The starting design was a three-helix minibinder of 65 residues, set against a largely helical face of an EAL domain protein from Shewanella.

Target sequence: MIALNTAEIDIHHDICESWQEMVNLVSEISRIPATLVMRTYPREIEVFIASNTPNNPYKAKDRERLGIGLYCEAVITGKKELIVNDATQDPNWDTNPDLKLGLIAYLGLPICWPNGDIFGTICMLDSQPTQFDNPTKQLLTRFKLNIEADLNHAYQQALLAEKSDHLSENLQSGNHNSETVRPITHRRSV

Starting design: MAAFREYLRERNRNADPSLTDEEQRERNIQLALDLIAAYRRLRRRFPGATTEERWEAIVDALRRR

Here is the predicted structure of the unmutated complex.
Amino acid sequence: MIALNTAEIDIHHDICESWQEMVNLVSEISRIPATLVMRTYPREIEVFIASNTPNNPYKAKDRERLGIGLYCEAVITGKKELIVNDATQDPNWDTNPDLKLGLIAYLGLPICWPNGDIFGTICMLDSQPTQFDNPTKQLLTRFKLNIEADLNHAYQQALLAEKSDHLSENLQSGNHNSETVRPITHRRSV
Amino acid sequence: MAAFREYLRERNRNADPSLTDEEQRERNIQLALDLIAAYRRLRRRFPGATTEERWEAIVDALRRR
């Protein structure tokens, strides 16, 4: 059995470029200042992709510790959408840390790896009270599905690479007297 | 995306004034759904094209409609 650590799977630059254009498009069309792809790790969450819009206070590569009550934490923990139309009028959210950035409206969906691990979220945030209607939810749902298809491809590539490394190790262990042949890609990376 | 921003400004200037803000938002969301699909198709079909070349092609197609 081969176990993958999904937190260590790299997302190729070409795929990230596609996600960047999608979040930019969403923000441009919807006139919402922040569209984000967030990536979770065991103890922190990262702004993985941030829409390139002038009023987006989030910056790619910013990280926060988990456990401080972020909107995205509820999505990650619950594995279901979160809608907050106006956090200033909601006792569950009126002290949320994102309010310091002026973001009072939130729509977020979970993004999952094929094995069920949480990758993170796709979300929209606004400084104005916002009604997130069904067409807006469908837009984010489509984007979530596109990202999950890309994650499935990355997952399968990582699984094949791990199986190949595992087989090479077994062959070297089982063919000790004939181990002078080295696999070209057999190298531990730092 | 520069070409698309210019197109969107033109589209907004020429918006039907009889549409409510809600109706215009719904139209823009439908456009976004179509454009996401178009962009991903162009990326697969033309992997050597730049991001802006793909957006220019999309905008050219929109303007011919």

All structures and binding outcomes described here were computed, and none was measured.

The binder's second helix supplied most of the interface. Its Ile29, Ala32, Leu33, Leu35 and Ile36 covered a hydrophobic patch that included the target's Met22, Leu25, Ile29 and Leu139. Around this patch, binder Arg25, Arg40 and Arg43 formed salt bridges with target Asp133, Asp150 and Asp14, respectively. From the first helix, Phe4 joined the patch and Arg5 paired with target Glu28, while Trp55 on the third hydrogen-bonded to target Glu21. Each mutant was made from, and compared with, the working design, meaning the best sequence up to that point.

The swap Y39K, in the second helix, was predicted to diminish binding. Binder Tyr39 had rested against target Glu21. The lysine kept that contact, added a salt bridge to the glutamate and reached target Met22. The new charge pair apparently did not make up for losing a broad, rigid ring, and the tyrosine stayed.

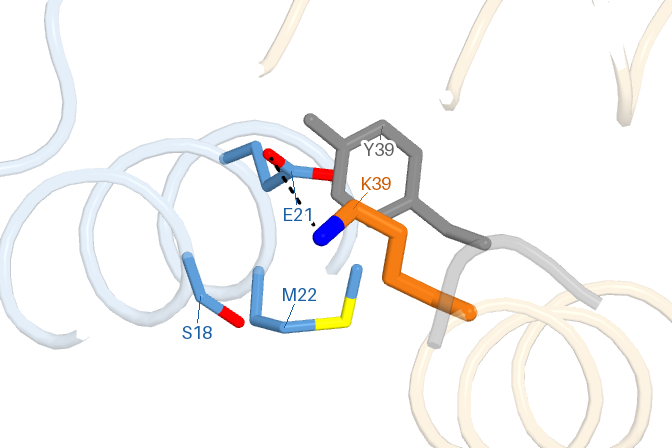
The Y39K swap, with the old side chain in gray, the new one in orange and target Ser18, Glu21 and Met22 in blue. Throughout, dashed lines are the polar contacts of just the one model drawn; the text counts only contacts that most of the models share.

At the binder's N-terminus, M1I underperformed in silico. Met1 had lain across target Asn24 and Leu25, whereas isoleucine met Glu21 instead, and binder Trp55 also lost touch with Leu25. The flexible, unbranched methionine may have followed this surface more easily, and it was retained.

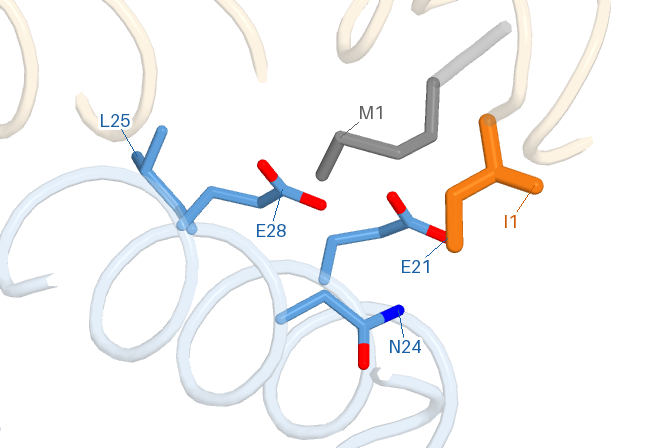
M1I beside target Glu21, Asn24, Leu25 and Glu28.

I36Y, in the second helix, was expected to enhance affinity greatly. The isoleucine had contacted target Met22 and Leu25. Tyrosine kept Met22 and extended to Ser18, Phe143 and Asn146, while binder Leu33 also gained contact with Phe143. The larger aromatic side chain probably filled space between target helices that isoleucine could not span. This mutant became the working design.

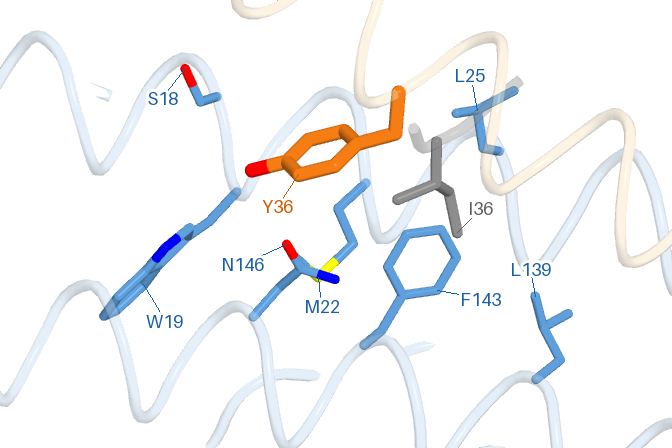
I36Y among target Ser18, Met22, Leu25, Phe143 and Asn146.

Placing threonine at the same position, Y36T, was predicted to diminish binding sharply. Threonine still touched target Met22 and Phe143 but fell short of Ser18 and Asn146, and binder Leu33 lost its contact with Phe143. Both smaller, beta-branched residues had thus fared far worse than tyrosine, suggesting that the site rewarded reach and a broad ring. Tyr36 was kept.

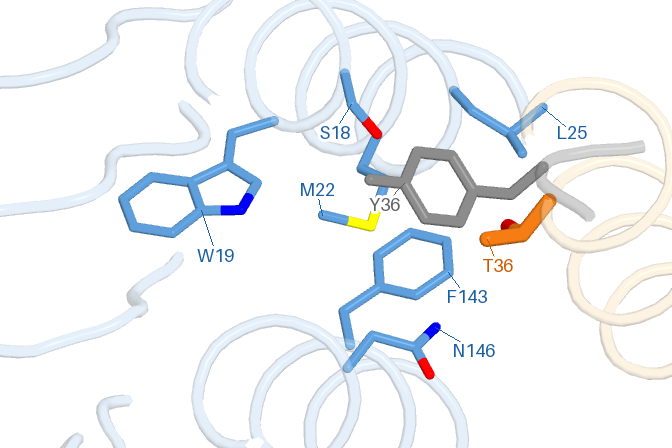
Y36T with target Ser18, Met22, Phe143 and Asn146.

The R44A mutant performed about as well as the working design in silico. Neither arginine nor alanine at this second-helix position held a lasting contact with the target, so the swap had little to disturb at the interface. It was not carried forward.

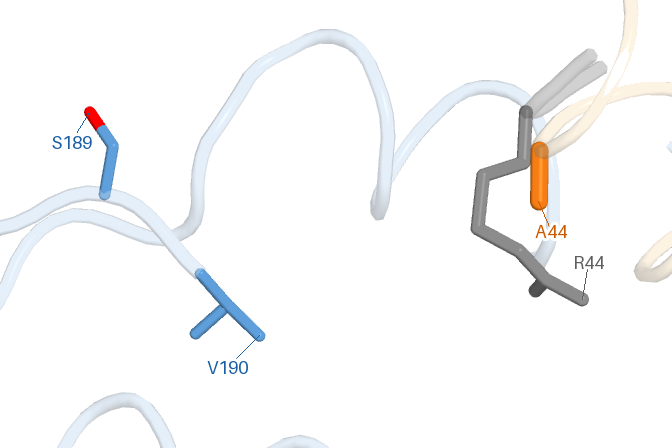
R44A shown with target Ser189 and Val190.

Predicted binding was essentially unchanged by R25N, toward the other end of that helix. The arginine's salt bridge to target Asp133 gave way to a hydrogen bond from asparagine, which also leaned on target Pro135. Either the new contacts compensated or the salt bridge had contributed little. The binder kept Arg25.

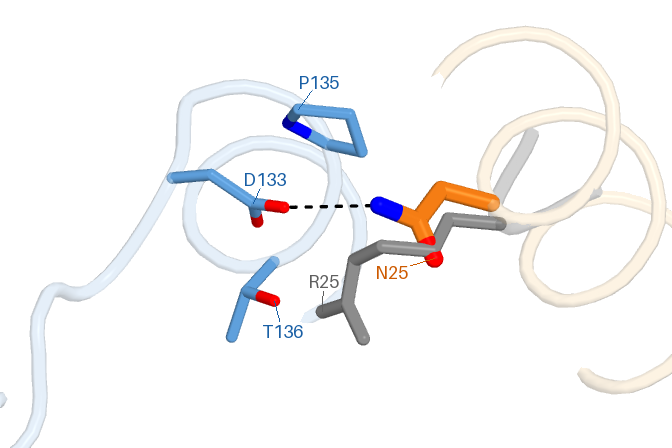
R25N near target Asp133, Pro135 and Thr136.

Together, R11F in the first helix and I29V in the second were expected to enhance affinity. Binder position 11 had no stable target contact before or after, and Val29 touched target Pro135 and Leu139 just as isoleucine had. Elsewhere, binder Phe4 gained contact with target Glu28, and binder Glu22 with target Pro135. The helices may have settled a little differently, but the benefit could not be assigned to either swap alone. Both entered the working design.

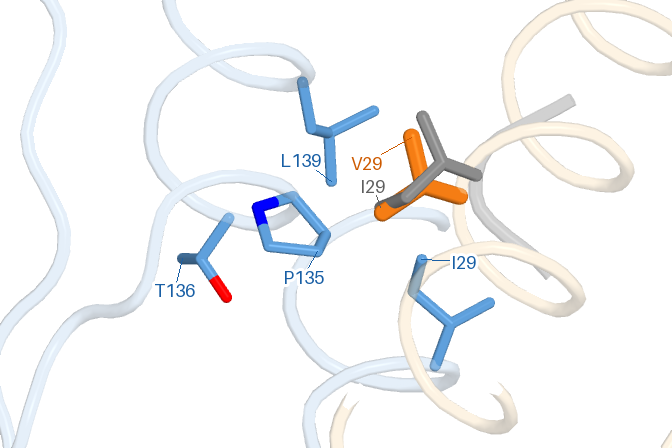
The binder's I29V swap facing target Ile29, Pro135, Thr136 and Leu139.

Y39V underperformed this new working design in silico and was set aside. Valine still met target Glu21, but binder Thr51 lost contact with that residue and binder Arg43 no longer lay against target Asp14. New hydrogen bonding between binder Tyr36 and target Ser18 evidently did not compensate. With lysine and valine both falling short, position 39 seemed to benefit from the shape of the tyrosine ring.

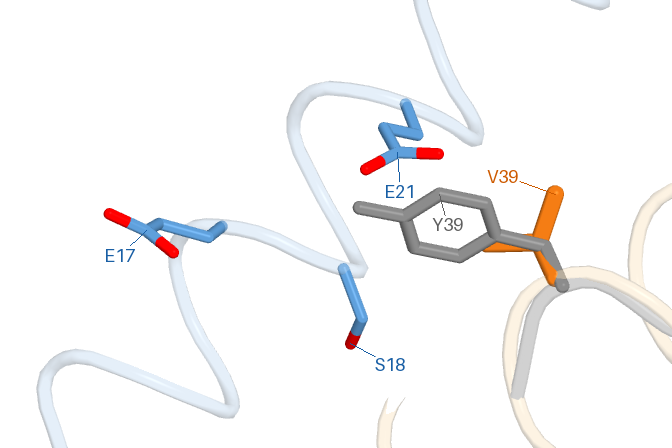
Y39V alongside target Glu17, Ser18 and Glu21.

R43M, late in the second helix, left the expected affinity about the same. Methionine gave up the arginine's hydrogen bond to the backbone of target Asp14 but nestled against Asp14 and Ser18. Binder Tyr36 and Tyr39 also made new interactions with Ser18. The exchange appeared roughly even, and Arg43 remained.

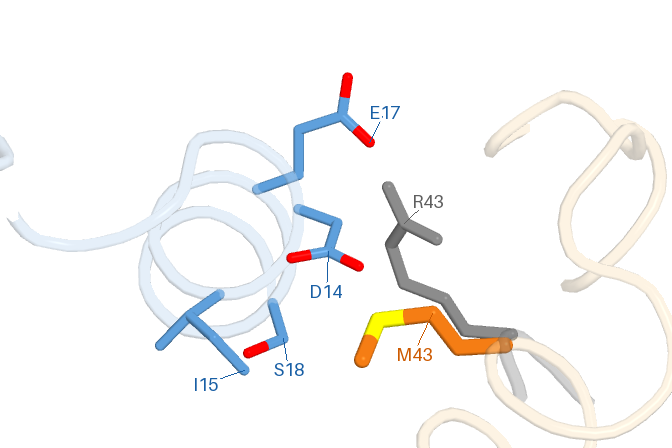
R43M next to target Asp14, Ile15, Glu17 and Ser18.

The second-helix swap L35S was predicted to boost binding. Although binder Leu35 had touched target Leu25 in the starting design, it had no consistent target contact by this stage, and serine only grazed Leu25. Binder Phe4 meanwhile lost its contact with target Glu28. These changes did not explain the improvement. Ser35 was adopted into the working design.

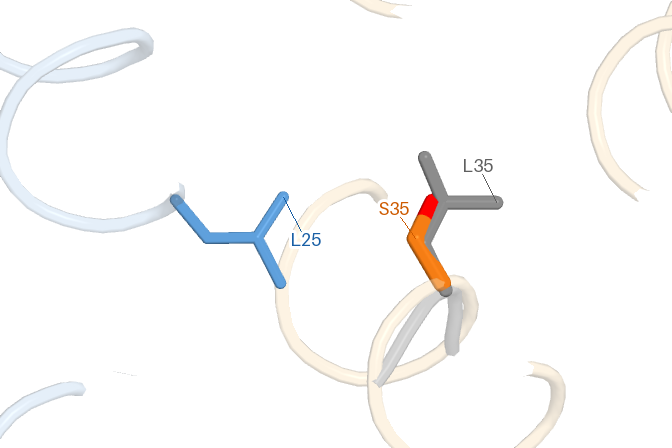
L35S opposite target Leu25.

With E26Y, early in the second helix, performance in silico held steady. The glutamate had touched target Pro135, and tyrosine spread further to Asn134 and Gln138, while binder Leu8 lost contact with target Glu28. A wider footprint at this edge of the site brought no clear advantage, so Glu26 was kept.

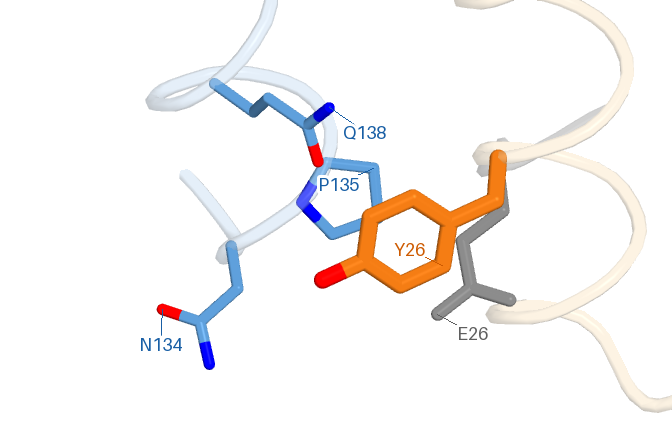
E26Y against target Asn134, Pro135 and Gln138.

Combining A32L and R40A, both in the second helix, was expected to reduce affinity severely. Binder Ala32 had sat against target Ile29. Leucine touched Leu25, Val26 and Leu139 as well, but the binder shifted on the target and its Phe4 came away from target Ile29. At position 40, alanine gave up the salt bridge to target Asp150 and merely brushed Arg142 and Asn146. Crowding by the leucine, loss of the charge pair or both could have been responsible. Neither swap was retained.

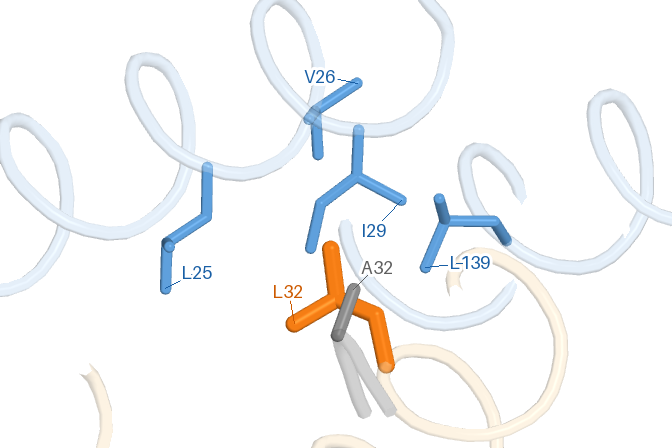
A32L amid target Leu25, Val26, Ile29 and Leu139.

The mutant carrying R25A and R40K roughly matched the working design in silico. Binder Ala25 kept contact with target Pro135 but lost the salt bridge to Asp133, and Lys40 hydrogen-bonded to target Asn146 instead of pairing with Asp150. Neither salt bridge therefore seemed essential, at least while position 40 remained long and positively charged. This made crowding at position 32 a more plausible cause of the preceding result, without proving it. The working design was left as it was.

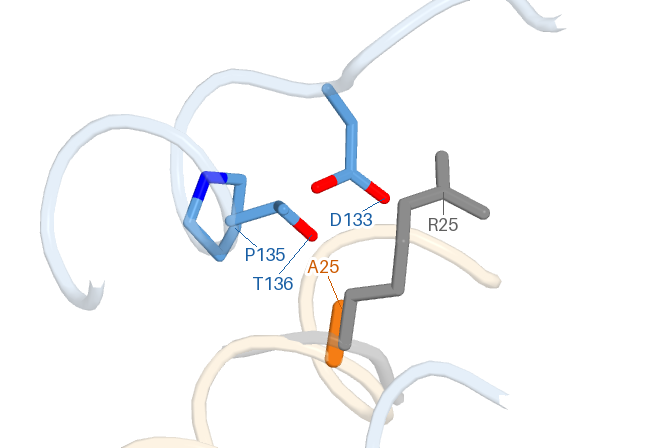
R25A beside target Asp133, Pro135 and Thr136.

R5K in the first helix, paired with L33H in the second, was predicted to diminish binding greatly. Binder Arg5 had formed a salt bridge with target Glu28, and Leu33 had fitted against target Leu139, Arg142 and Phe143. The mutant could not be placed reliably on the target, so its contacts were unknown. A polar histidine may have suited that largely hydrophobic surface poorly, although its effect could not be separated from that of the lysine. Both swaps were dropped.

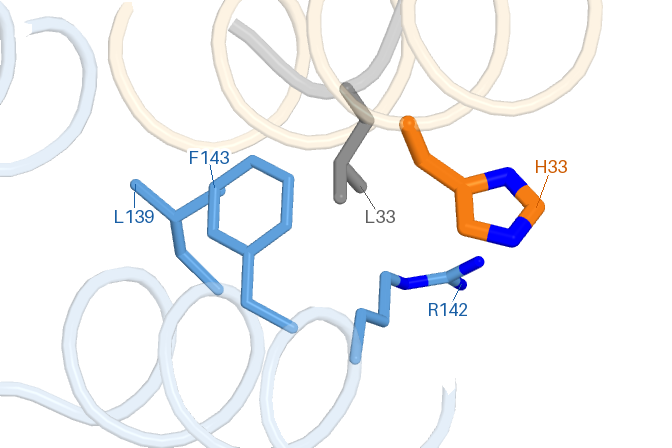
L33H with target Leu139, Arg142 and Phe143.

Expected affinity hardly moved when S35A was combined with V59A in the third helix. Binder Ala35 settled against target Leu25, which serine had only skimmed, and binder Trp55 gained packing against target Glu21. Position 59 made no persistent target contact with either side chain. Position 35 thus appeared to accept either small residue, and the pair was not adopted.

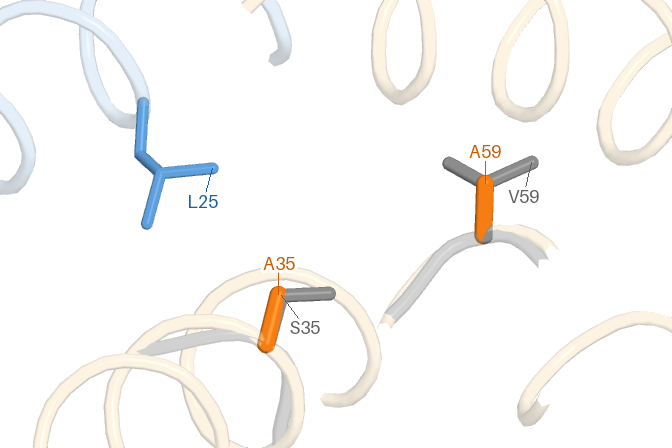
S35A and V59A shown with target Leu25.

The best design overall carried R11F, I29V, L35S and I36Y. It outperformed the starting design in silico by a wide margin, and its interface was predicted with confidence.

Final design: MAAFREYLREFNRNADPSLTDEEQRERNVQLALDSYAAYRRLRRRFPGATTEERWEAIVDALRRR

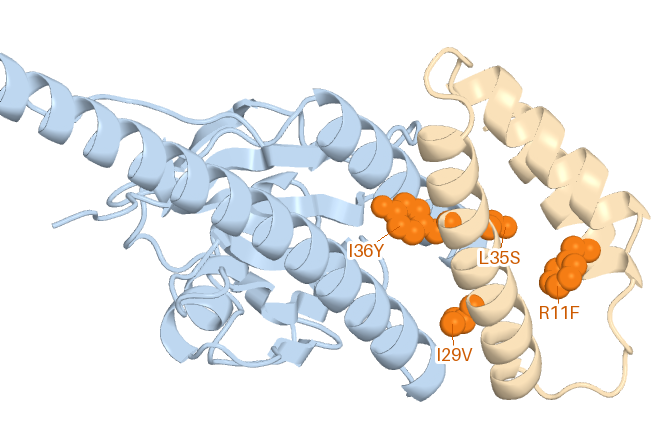
The whole final complex, with the target in pale blue, the binder in pale orange and the side chains that differ from the start as orange spheres.

Taken together, the predictions favored a binder helix closely fitted to the target's hydrophobic patch. The clearest preference was for tyrosine at binder position 36, reaching from target Ser18 and Met22 to Phe143 and Asn146. Tyrosine was also preferred at position 39, against target Glu21, as were methionine at position 1 and a small residue at position 35, both near target Leu25. Evidence from paired swaps supported keeping alanine at position 32, a hydrophobic leucine at 33 and arginine at 5 opposite target Glu28, and using valine at 29 together with phenylalanine at 11. Binder Phe4 and Trp55 also covered target Leu25, though neither was varied.

The rim was more forgiving: binder positions 25, 26, 43 and 44 tolerated quite different side chains, and position 40 accepted lysine in a paired swap. The predictions argued against beta-branched residues at positions 1, 36 and 39, and against trading the ring at 39 for a salt bridge. They also strongly disfavored added bulk at 32 combined with a truncated side chain at 40, and histidine at 33 combined with lysine at 5.